Scientist: This site poses an awkward chemical problem. It is crowded with acidic side chains, yet a greasy loop runs through it with stretches of exposed backbone. A binder has to answer charge, grease and backbone polarity at once. The target is a Knr4/Smi1-like domain-containing protein from Aspergillaceae, and the sequence may be only one domain of it.

Target sequence: MSYIPPGWSEERLRTATVDDLRQVPEECLHDIDDEILENVEARKVVCQAQHNEHYRLERERRGLPPAPPKPLFEEPVDAVVQVVERAGFDDFGFIIFRAEYSDEERWDTWQEQFLKRLDDSLAQASGGKRIEEKLLTPIFDDSDLHGATLEQIQEAFETYNENEGVPPGLYVGWCVVVDKAAMESLLNPVEGEEPWVIAMDLSFDHTSEVPEGEYPGYIRVAVDSVIPEFYPFVTIMTPPELWASANPIWKSAY

The binder is a nanobody, numbered sequentially along its chain, as the target is.

Starting binder sequence: QVQLQESGGGLVQAGGSLRLSCAASGRTLSLNSMGWFRQAPGKEREFVAAVNVLSGKTYNADSVKGRFTISRDNAKNTVSLQMNSLKPEDTAVYYCAATRLSPRRLDGLGYWGQGTQVTVSS

Folding the sequences together gives this model.
């Protein structure tokens, strides 16, 4: 006879996920019959709980002091942390192309505010502090790019990547572009509008004219979303899918 | 987490040349700019020249334009300053600096070397 958590039905237990089992007191999990569970990952949690209890009892029988059990659950972490840690990246982020060179003081002010927002948004992500020191947003600063087209920026990126190479965690499929309008969105914000930067699709043909209403090869992304949201989702969603989920500034895939 | 080591200073006659070098170690991709500042006795520290780590684009102060050339060696994470046509007014302590921001702004956000003396005699 399996233990059934107070207020649960047999059906709820049979279909329980790992997240459902987080609601059960940990000291009760070993009394659940793992064979009743349909979800494979939930079954593994209960099996581990049973093993932890057997180990505890054996230590007690031998007169040994208690030892900490193997954890049953990992802390949930946000997608950016999962991507970086699973891939084993030493550095992660985006290369930034500066496209506005008329005022160095405004640029310095923008950059300070932008970097602070990136750091803050990552720190607020669940598990984000574990990867803070890996965040890298190097800036390609070349005044010949003042007012550059996306085609010209794509050429500069390709030349840089060919000559220097880009670390794996700084994707070669996307870069960030900062033009005058992007700077102004942060420095002179309009009430109700998120500050943004341009995420540029580096695999897009920027020499073509784009029909109205179609994916233009770039997305305006909210500054606070660049690292915790946009970075992980470029590995999951196609560029048109990412673009279609903007409104009109991309904040989240959901 | 970046360390900077200067070399190449010394004494030179007016009209002569010197080459300063600065080696960076540690997490150097976190830097956007590397460059040189100088401080003459009794004067404020002033910008001399800088290079963007990614683009290789260089920037020079007006006072040294045409005489000093900054360059970057990617393989060794080093930046060099070739100083030609030296004048007595170029006499100063030259500091290597690196920053995540514009090299002309050092509001406590940069890394500094210990400095190397350049003395130009008449």
């Amino acid at each position: 006879m399996s233990y059934i958590p107070p207020g649960w039905s047999e059906e709820r237990l049979r279909t329980a996920t790992v997240d459902d089992l987080r609601q059960v007191p940990e000291e009760c999990l070993h009394d659940i019959d793992d064979e009743i569970l349909e979800n494979v990952e939930a079954r593994k949690v209960v099996c581990q709980a049973q093993h932890n209890e057997h180990y505890r009892l054996e230590r007690e029988r031998r007169g040994l002091p208690p030892a900490p059990p193997k954890p049953l659950f990992e802390e949930p972490v946000d997608a950016v942390v999962q991507v970086v840690e699973r891939a084993g990246f030493d550095d992660f982020g985006f290369i930034i192309f500066r496209a506005e060179y008329s005022d160095e003081e405004r640029w310095d002010t923008w950059q300070e505010q932008f970097l602070k927002r990136l750091d803050d948004s990552l720190a607020q992500a669940s598990g984000g502090k574990r990867i803070e020191e890996k965040l890298l947003t190097p800036i390609f600063d070349d005044s010949d790019l003042h007012g550059a087209t996306l085609e010209q920026i794509q050429e500069a990126f390709e030349t840089y990547n060919e000559n220097e190479g880009v670390p794996p965690g700084l994707y070669v499929g996307w870069c960030v572009v900062v033009d005058k309008a992007a700077m102004e969105s942060l420095l002179n914000p309009v009430e109700g509008e998120e500050p943004w930067v341009i995420a540029m699709d580096l695999s897009f043909d920027h020499t073509s004219e784009v029909p109205e209403g179609e994916y233009p090869g770039y997305i305006r992304v909210a500054v606070d979303s660049v690292i915790p949201e946009f970075y992980p989702f470029v590995t999951i969603m196609t560029p048109p899918e990412l673009w279609a989920s903007a409104n009109p500034i991309w904040k989240s895939a959901y | 987490q970046v360390q900077l080591q200067e070399s190449g200073g010394g004494l030179v006659q007016a009209g002569g040349s010197l080459r300063l070098s600065c080696a960076a170690s540690g997490r150097t991709l976190s830097l956007n700019s590397m460059g040189w500042f100088r401080q003459a006795p009794g004067k404020e520290r002033e910008f001399v020249a800088a290079v963007n780590v990614l683009s290789g684009k260089t920037y020079n102060a007006d006072s040294v334009k045409g005489r000093f050339t900054i360059s970057r060696d990617n393989a060794k994470n080093t930046v060099s300053l070739q100083m030609n046509s030296l004048k007595p007014e170029d006499t100063a302590v030259y500091y290597c600096a690196a920053t995540r921001l514009s090299p002309r702004r050092l509001d406590g956000l940069g890394y500094w070397g210990q400095g190397t003396q350049v003395t130009v005699s008449s």

Colleague: Both the shapes and the verdicts we discuss are computed predictions; nobody has measured binding here. In the starting model, the binder's CDR1 and CDR2 cover the target's loop from L136 to D142, while arginines in CDR1 and CDR3 face its acids.

Scientist: Trial 1 makes two replacements in the binder's CDR3, R100→D and R105→L. R100 makes a backbone hydrogen bond to the target's Q111, and R105 pairs with the target's D108. What happens?

Colleague: The variant is a far poorer predicted binder, so the start remains the best design so far. The binder sits differently in the model: D100 ends up near the target's V172 and G173, and L105 near T235, both only loosely. The likely reason is charge, since an acidic site loses two positive partners and gains a negative one.

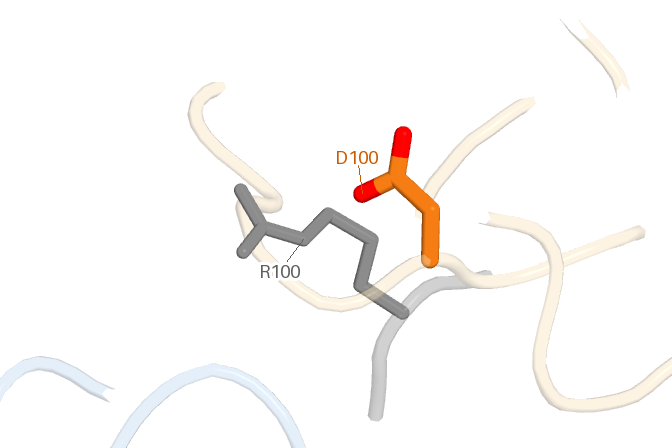
Close-up of R100→D, with the old side chain gray and the new one orange; target residues would be blue, but none is close enough to be drawn. Here and below, any dashes link polar atoms that lie close in one sampled model; only those that persist from model to model count as bonds in the text.

Scientist: Trial 2 pairs S30→I in CDR1 with S102→N in CDR3. S30 only brushes the target's L136, and S102 lies loosely near E104, D108 and Q111. Does either matter?

Colleague: Together they are expected to make no real difference, and the best design so far is unchanged. I30 now rests against the target's L136, but the binder's neighboring L29 loses that same contact. This looks like a trade of one greasy contact for another. N102 stays about where S102 was.

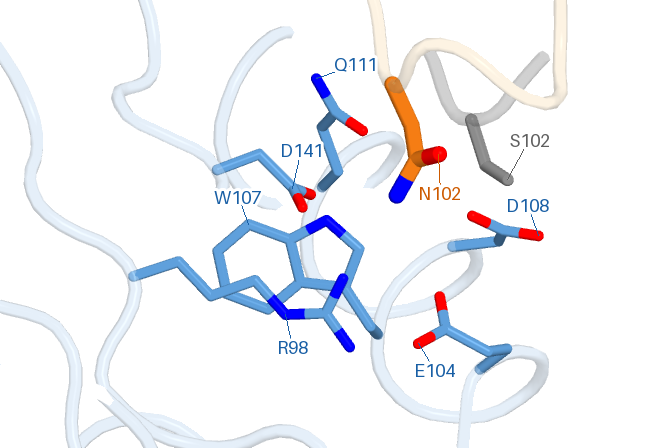
Close-up of S102→N, with the target's R98, E104, W107, D108, Q111 and D141.

Scientist: Trial 3 takes K57→S in CDR2 and G110→A in CDR3. K57 lies against the target's D142 and pairs with D144, whereas G110 touches nothing on the target. Surely that lysine is worth keeping?

Colleague: The pair is computed to be favorable, and this variant becomes the best design so far. S57 only grazes D141 and D142, and the binder's R105 loses its salt bridge with D108. In return, L29 reaches the target's P167, Y59 hydrogen-bonds to the backbone of D141, and R100 packs against L115. Perhaps the smaller serine lets its neighbors settle closer, but the trial can't separate it from G110→A.

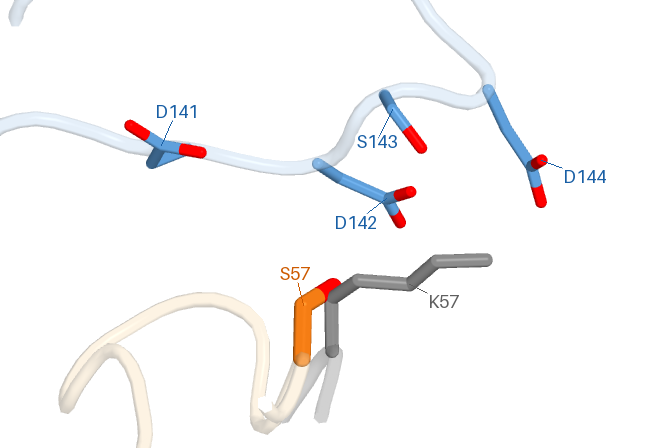
Close-up of K57→S, with the target's D141, D142, S143 and D144.

Scientist: Trial 4 goes on from there with S57→L and L101→V. S57 grazes the target's D141 and D142; L101, in CDR3, sits loosely by Q111, E112 and L115. Would more grease help?

Colleague: It is expected to hurt badly, so S57 and L101 stay. L57 and V101 find no firm contacts. The binder's R105 gains a salt bridge with E105, but N52 and Y59 lose their hydrogen bonds to the backbone of D141. One plausible factor is that leucine has nothing to offer the acids beside it.

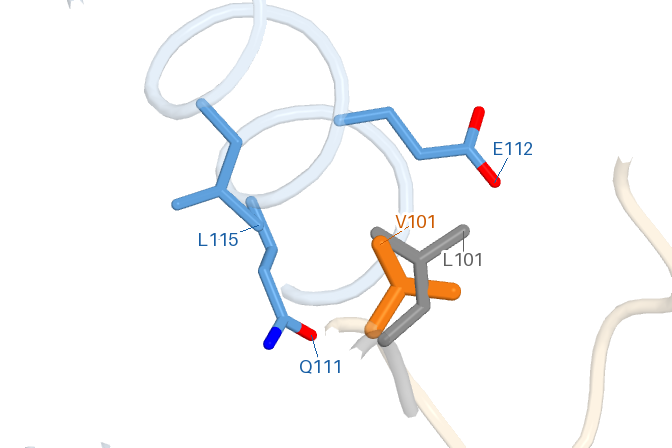
Close-up of L101→V, with the target's Q111, E112 and L115.

Scientist: Trial 5 changes two CDR2 residues, N52→L and L54→I. N52 hydrogen-bonds to the backbone of the target's I139 and D141, and L54 packs on P138, F140 and Y160.

Colleague: That is a poorer predicted binder, and it isn't carried forward. I54 keeps all three of L54's contacts. L52 still lies against D141 but loses both hydrogen bonds, as a side chain with no polar group must. That makes position 52 the likelier culprit, though the two weren't tested apart.

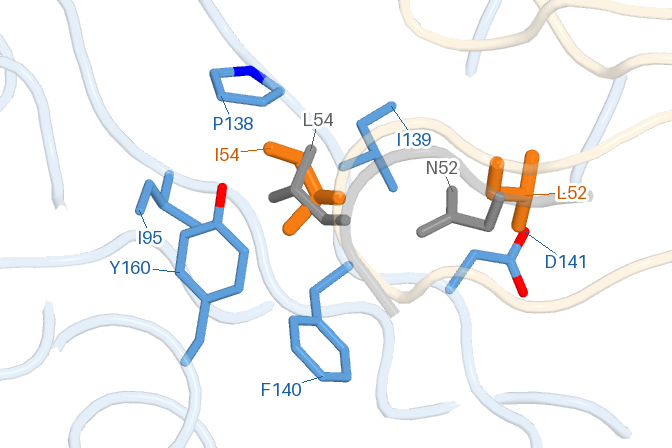
Close-up of N52→L and L54→I, with the target's I95, P138, I139, F140, D141 and Y160.

Scientist: Trial 6 turns to CDR1, with R27→F and S30→Y. R27 pairs with the target's D91, hydrogen-bonds to the backbone of E133 and K134, and lies against K134. S30 just brushes L136.

Colleague: The computed effect is strongly unfavorable, and the best design so far stands. Y30 does pack on L136, but F27 has no steady contact at all. The binder's R100 also loses its salt bridge with the target's D119. A neutral ring can't replace a positive charge facing D91, which probably accounts for part of the loss.

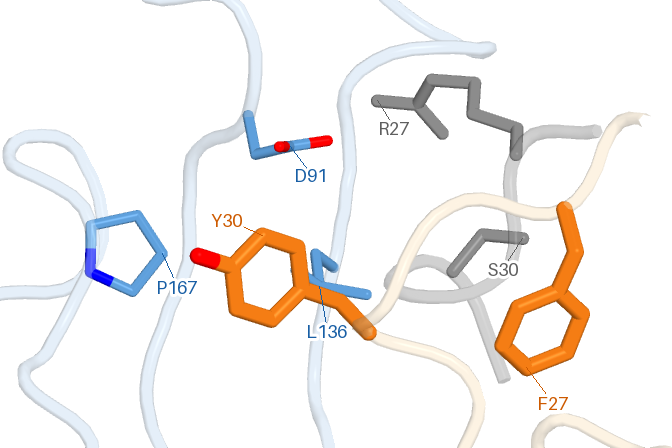
Close-up of R27→F and S30→Y, with the target's D91, L136 and P167.

Scientist: Trial 7 combines S55→Y in CDR2 with R104→Q in CDR3. S55 packs on the target's F140 and hydrogen-bonds to the backbone of D141, while R104 pairs with E104 and D108.

Colleague: Binding is expected to suffer greatly, so both old residues remain. The model doesn't settle on a placement for this variant, so new contacts can't be read. Glutamine does lack the charge that R104 offers two acids, but tyrosine's bulk at 55 could matter as much.

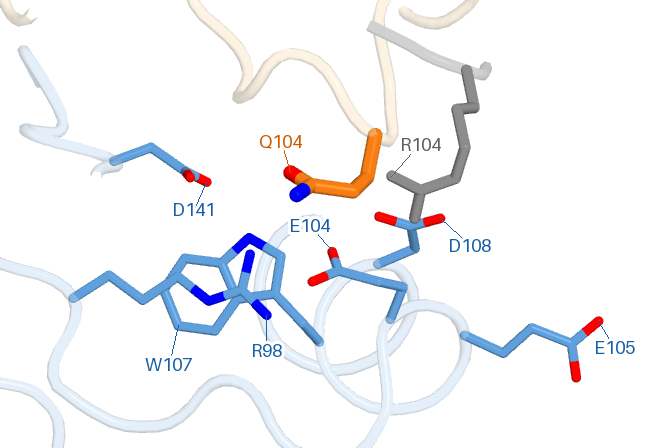
Close-up of R104→Q, with the target's R98, E104, E105, W107, D108 and D141.

Scientist: Trial 8 returns to CDR1 with R27→K and T28→V. R27 has the contacts I listed before, and T28 has none that last. Is one positive residue as good as another?

Colleague: The double replacement is a better predicted binder, and it becomes the best design so far. K27 keeps the salt bridge with the target's D91 and the hydrogen bond to the backbone of E133, but gives up its contacts with K134. V28 still touches nothing. Keeping the positive charge fits the result, but the contacts don't explain the gain.

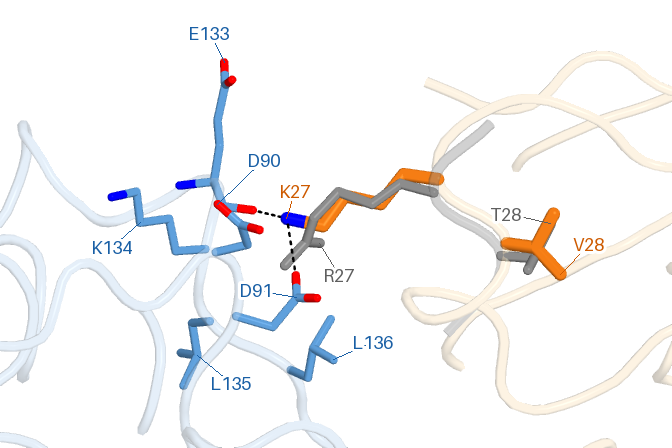
Close-up of R27→K and T28→V, with the target's D90, D91, E133, K134, L135 and L136.

Scientist: Trial 9 is a single replacement, L31→V in CDR1, where the leucine has no steady contact with the target.

Colleague: Even so, it is computed to be favorable, and V31 joins the best design so far. The valine has no steady contact either. The gain belongs to this replacement alone, but the contacts offer no reason for it.

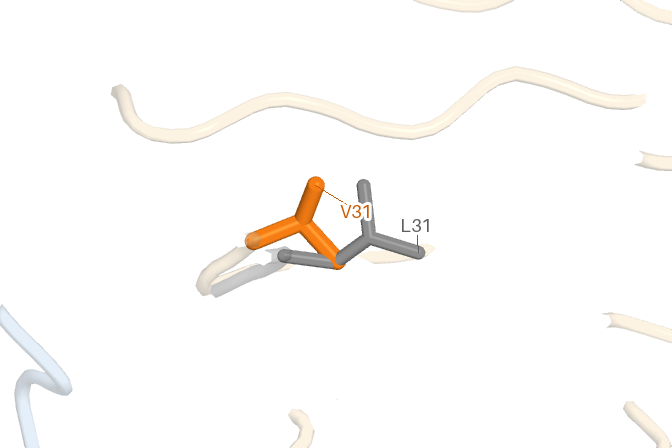
Close-up of L31→V; no target residue is close enough to be drawn.

Scientist: Trial 10 is also single: L54→P in CDR2. L54 packs on the target's P138, F140 and Y160. Would another greasy residue do?

Colleague: Not this one, which is expected to hurt; L54 stays. P54 touches I139, F140 and Y160 but misses P138. Elsewhere in the binder, L29 loses P167, and N32 loses P138 and its hydrogen bond to the backbone of T137. Proline is more rigid than leucine, which may disturb the fit around it.

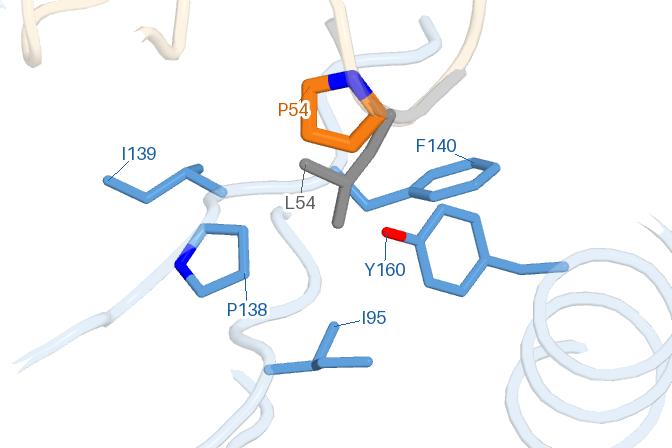
Close-up of L54→P, with the target's I95, P138, I139, F140 and Y160.

Scientist: Trial 11 has N32→L in CDR1 and S55→K in CDR2. N32 hydrogen-bonds to the backbone of the target's T137 and I139 and packs on P138 and I139. S55 still serves F140 and the backbone of D141.

Colleague: This is a much poorer predicted binder, and the best design so far is kept. No reliable placement emerges, so there are no new contacts to compare. Leucine can't make N32's side-chain hydrogen bonds, which may be part of the problem.

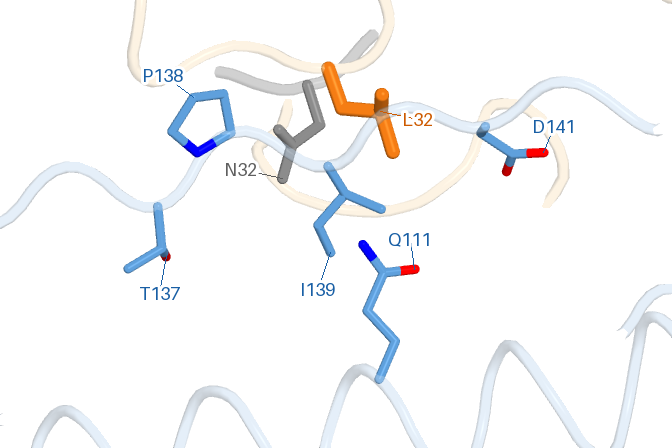
Close-up of N32→L, with the target's Q111, T137, P138, I139 and D141.

Scientist: Trial 12 repeats N32→L, this time with L54→Y. The old residues have the same contacts as before.

Colleague: Again the prediction is strongly unfavorable, and neither replacement is adopted. The placement is uncertain here too. N32→L has now failed in two different pairings, which is suggestive, but neither trial isolates it.

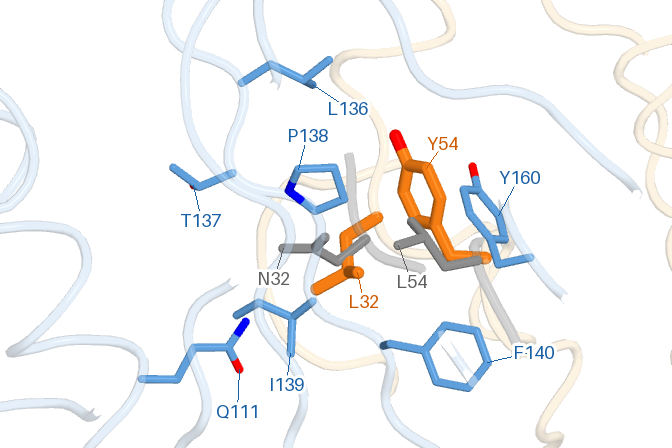
Close-up of N32→L and L54→Y, with the target's Q111, L136, T137, P138, I139, F140 and Y160.

Scientist: Trial 13 joins S30→Y with L54→K. S30 brushes the target's L136, and L54 sits in its greasy patch of P138, F140 and Y160.

Colleague: The pair is expected to do serious harm, so S30 and L54 are retained. The model gives no dependable placement. A charged lysine is a poor match for a greasy patch, which is a reasonable suspicion rather than a finding.

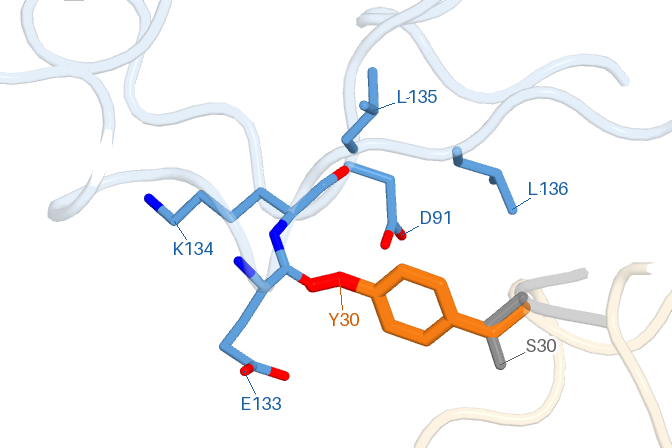
Close-up of S30→Y, with the target's D91, E133, K134, L135 and L136.

Scientist: Trial 14 puts in two aromatics, L29→F in CDR1 and S57→Y in CDR2. L29 packs on the target's L136 and P167, and S57 barely meets D141 and D142.

Colleague: It comes out as a poorer predicted binder, and the best design so far holds. Y57 does gain contacts, packing on D142 and S143 and hydrogen-bonding to S143. But F29 loses P167, and the binder's N52 and Y59 lose their hydrogen bonds to the backbone of D141. The larger side chains may push neighbors out of place.

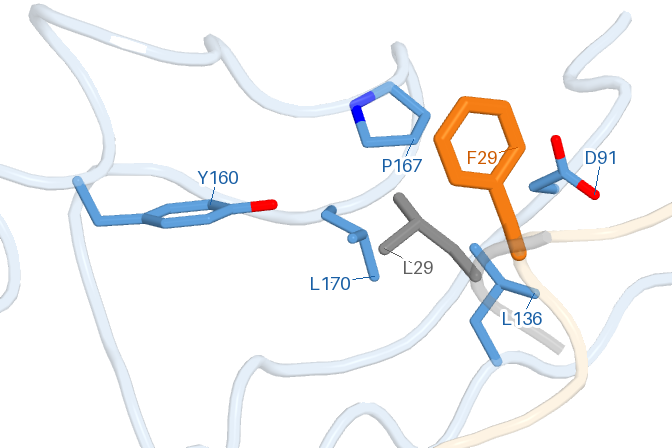
Close-up of L29→F, with the target's D91, L136, Y160, P167 and L170.

Scientist: Trial 15 adds two acids, N52→D and S102→D. N52 hydrogen-bonds to the backbone of I139 and D141, and S102 now hydrogen-bonds to the side chain of the target's D108.

Colleague: They are computed to be highly unfavorable together, so neither goes forward. D52 lies close to the target's D141, and D102 close to D108. Like charges repel, and that is the probable reason. The binder's R105 does gain a salt bridge with D108, but it isn't enough.

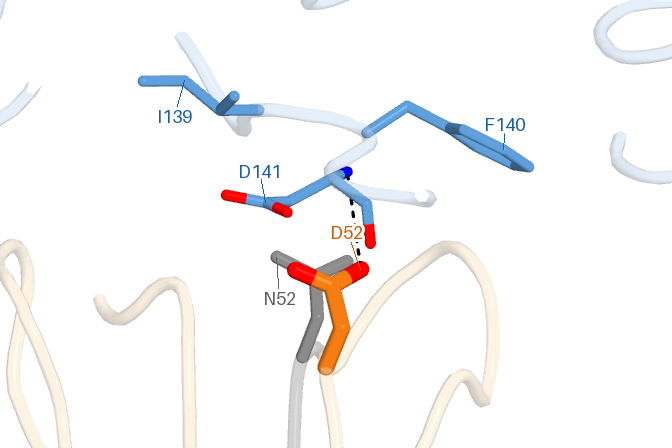
Close-up of N52→D, with the target's I139, F140 and D141.

Scientist: Trial 16 makes N32→Y and R100→V. N32 has its usual backbone partners. R100 now pairs with the target's D119, packs on L115, and hydrogen-bonds to T137 and, through its own backbone, to Q111.

Colleague: The result is a far poorer predicted binder, and the best design so far is unchanged. No trustworthy placement comes out. Valine can't pair with D119, though the change at N32 may weigh just as much.

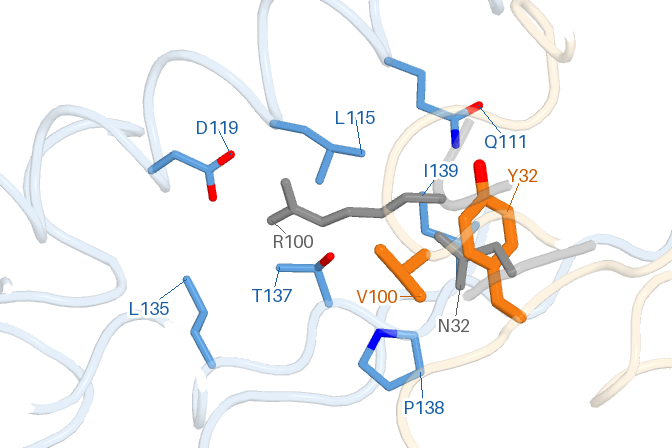
Close-up of N32→Y and R100→V, with the target's Q111, L115, D119, L135, T137, P138 and I139.

Scientist: So which design finishes as the overall best?

Colleague: The one from trial 9, which carries R27→K, T28→V, L31→V, K57→S and G110→A. It is a far better predicted binder than the start.

Final binder sequence: QVQLQESGGGLVQAGGSLRLSCAASGKVLSVNSMGWFRQAPGKEREFVAAVNVLSGSTYNADSVKGRFTISRDNAKNTVSLQMNSLKPEDTAVYYCAATRLSPRRLDGLAYWGQGTQVTVSS

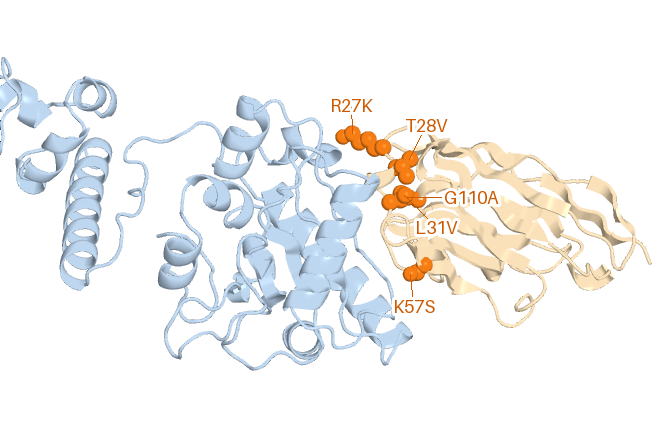
The whole final complex, with the target pale blue, the binder pale orange, and the side chains that differ from the start shown as orange spheres.

Scientist: What, then, does this target want from a binder?

Colleague: The predictions favor three things. The first is positive charge facing the acids: lysine at 27 toward D91, and arginine at 100 toward D119 and at 105 toward D108 or E112. R104 probably belongs here too, though it was only tested alongside S55→Y.

The second is small polar side chains along the target's loop. N32, N52 and S55 hydrogen-bond to its backbone between T137 and D141, and Y59 helps at D141. Every replacement tried at 32, 52 or 55 came out worse, though always with a partner.

The third is leucine at 54, against P138, F140 and Y160. Proline fails there by itself; isoleucine, tyrosine and lysine fail only in pairs. L29 also looks worth keeping, on thinner evidence.

Scientist: And what should be avoided?

Colleague: New acids near D108 and D141, and bulk at 57, where serine is favored over lysine, leucine and tyrosine, though never in isolation. Nor should contacts be the only guide: L31→V is predicted to help without touching the target.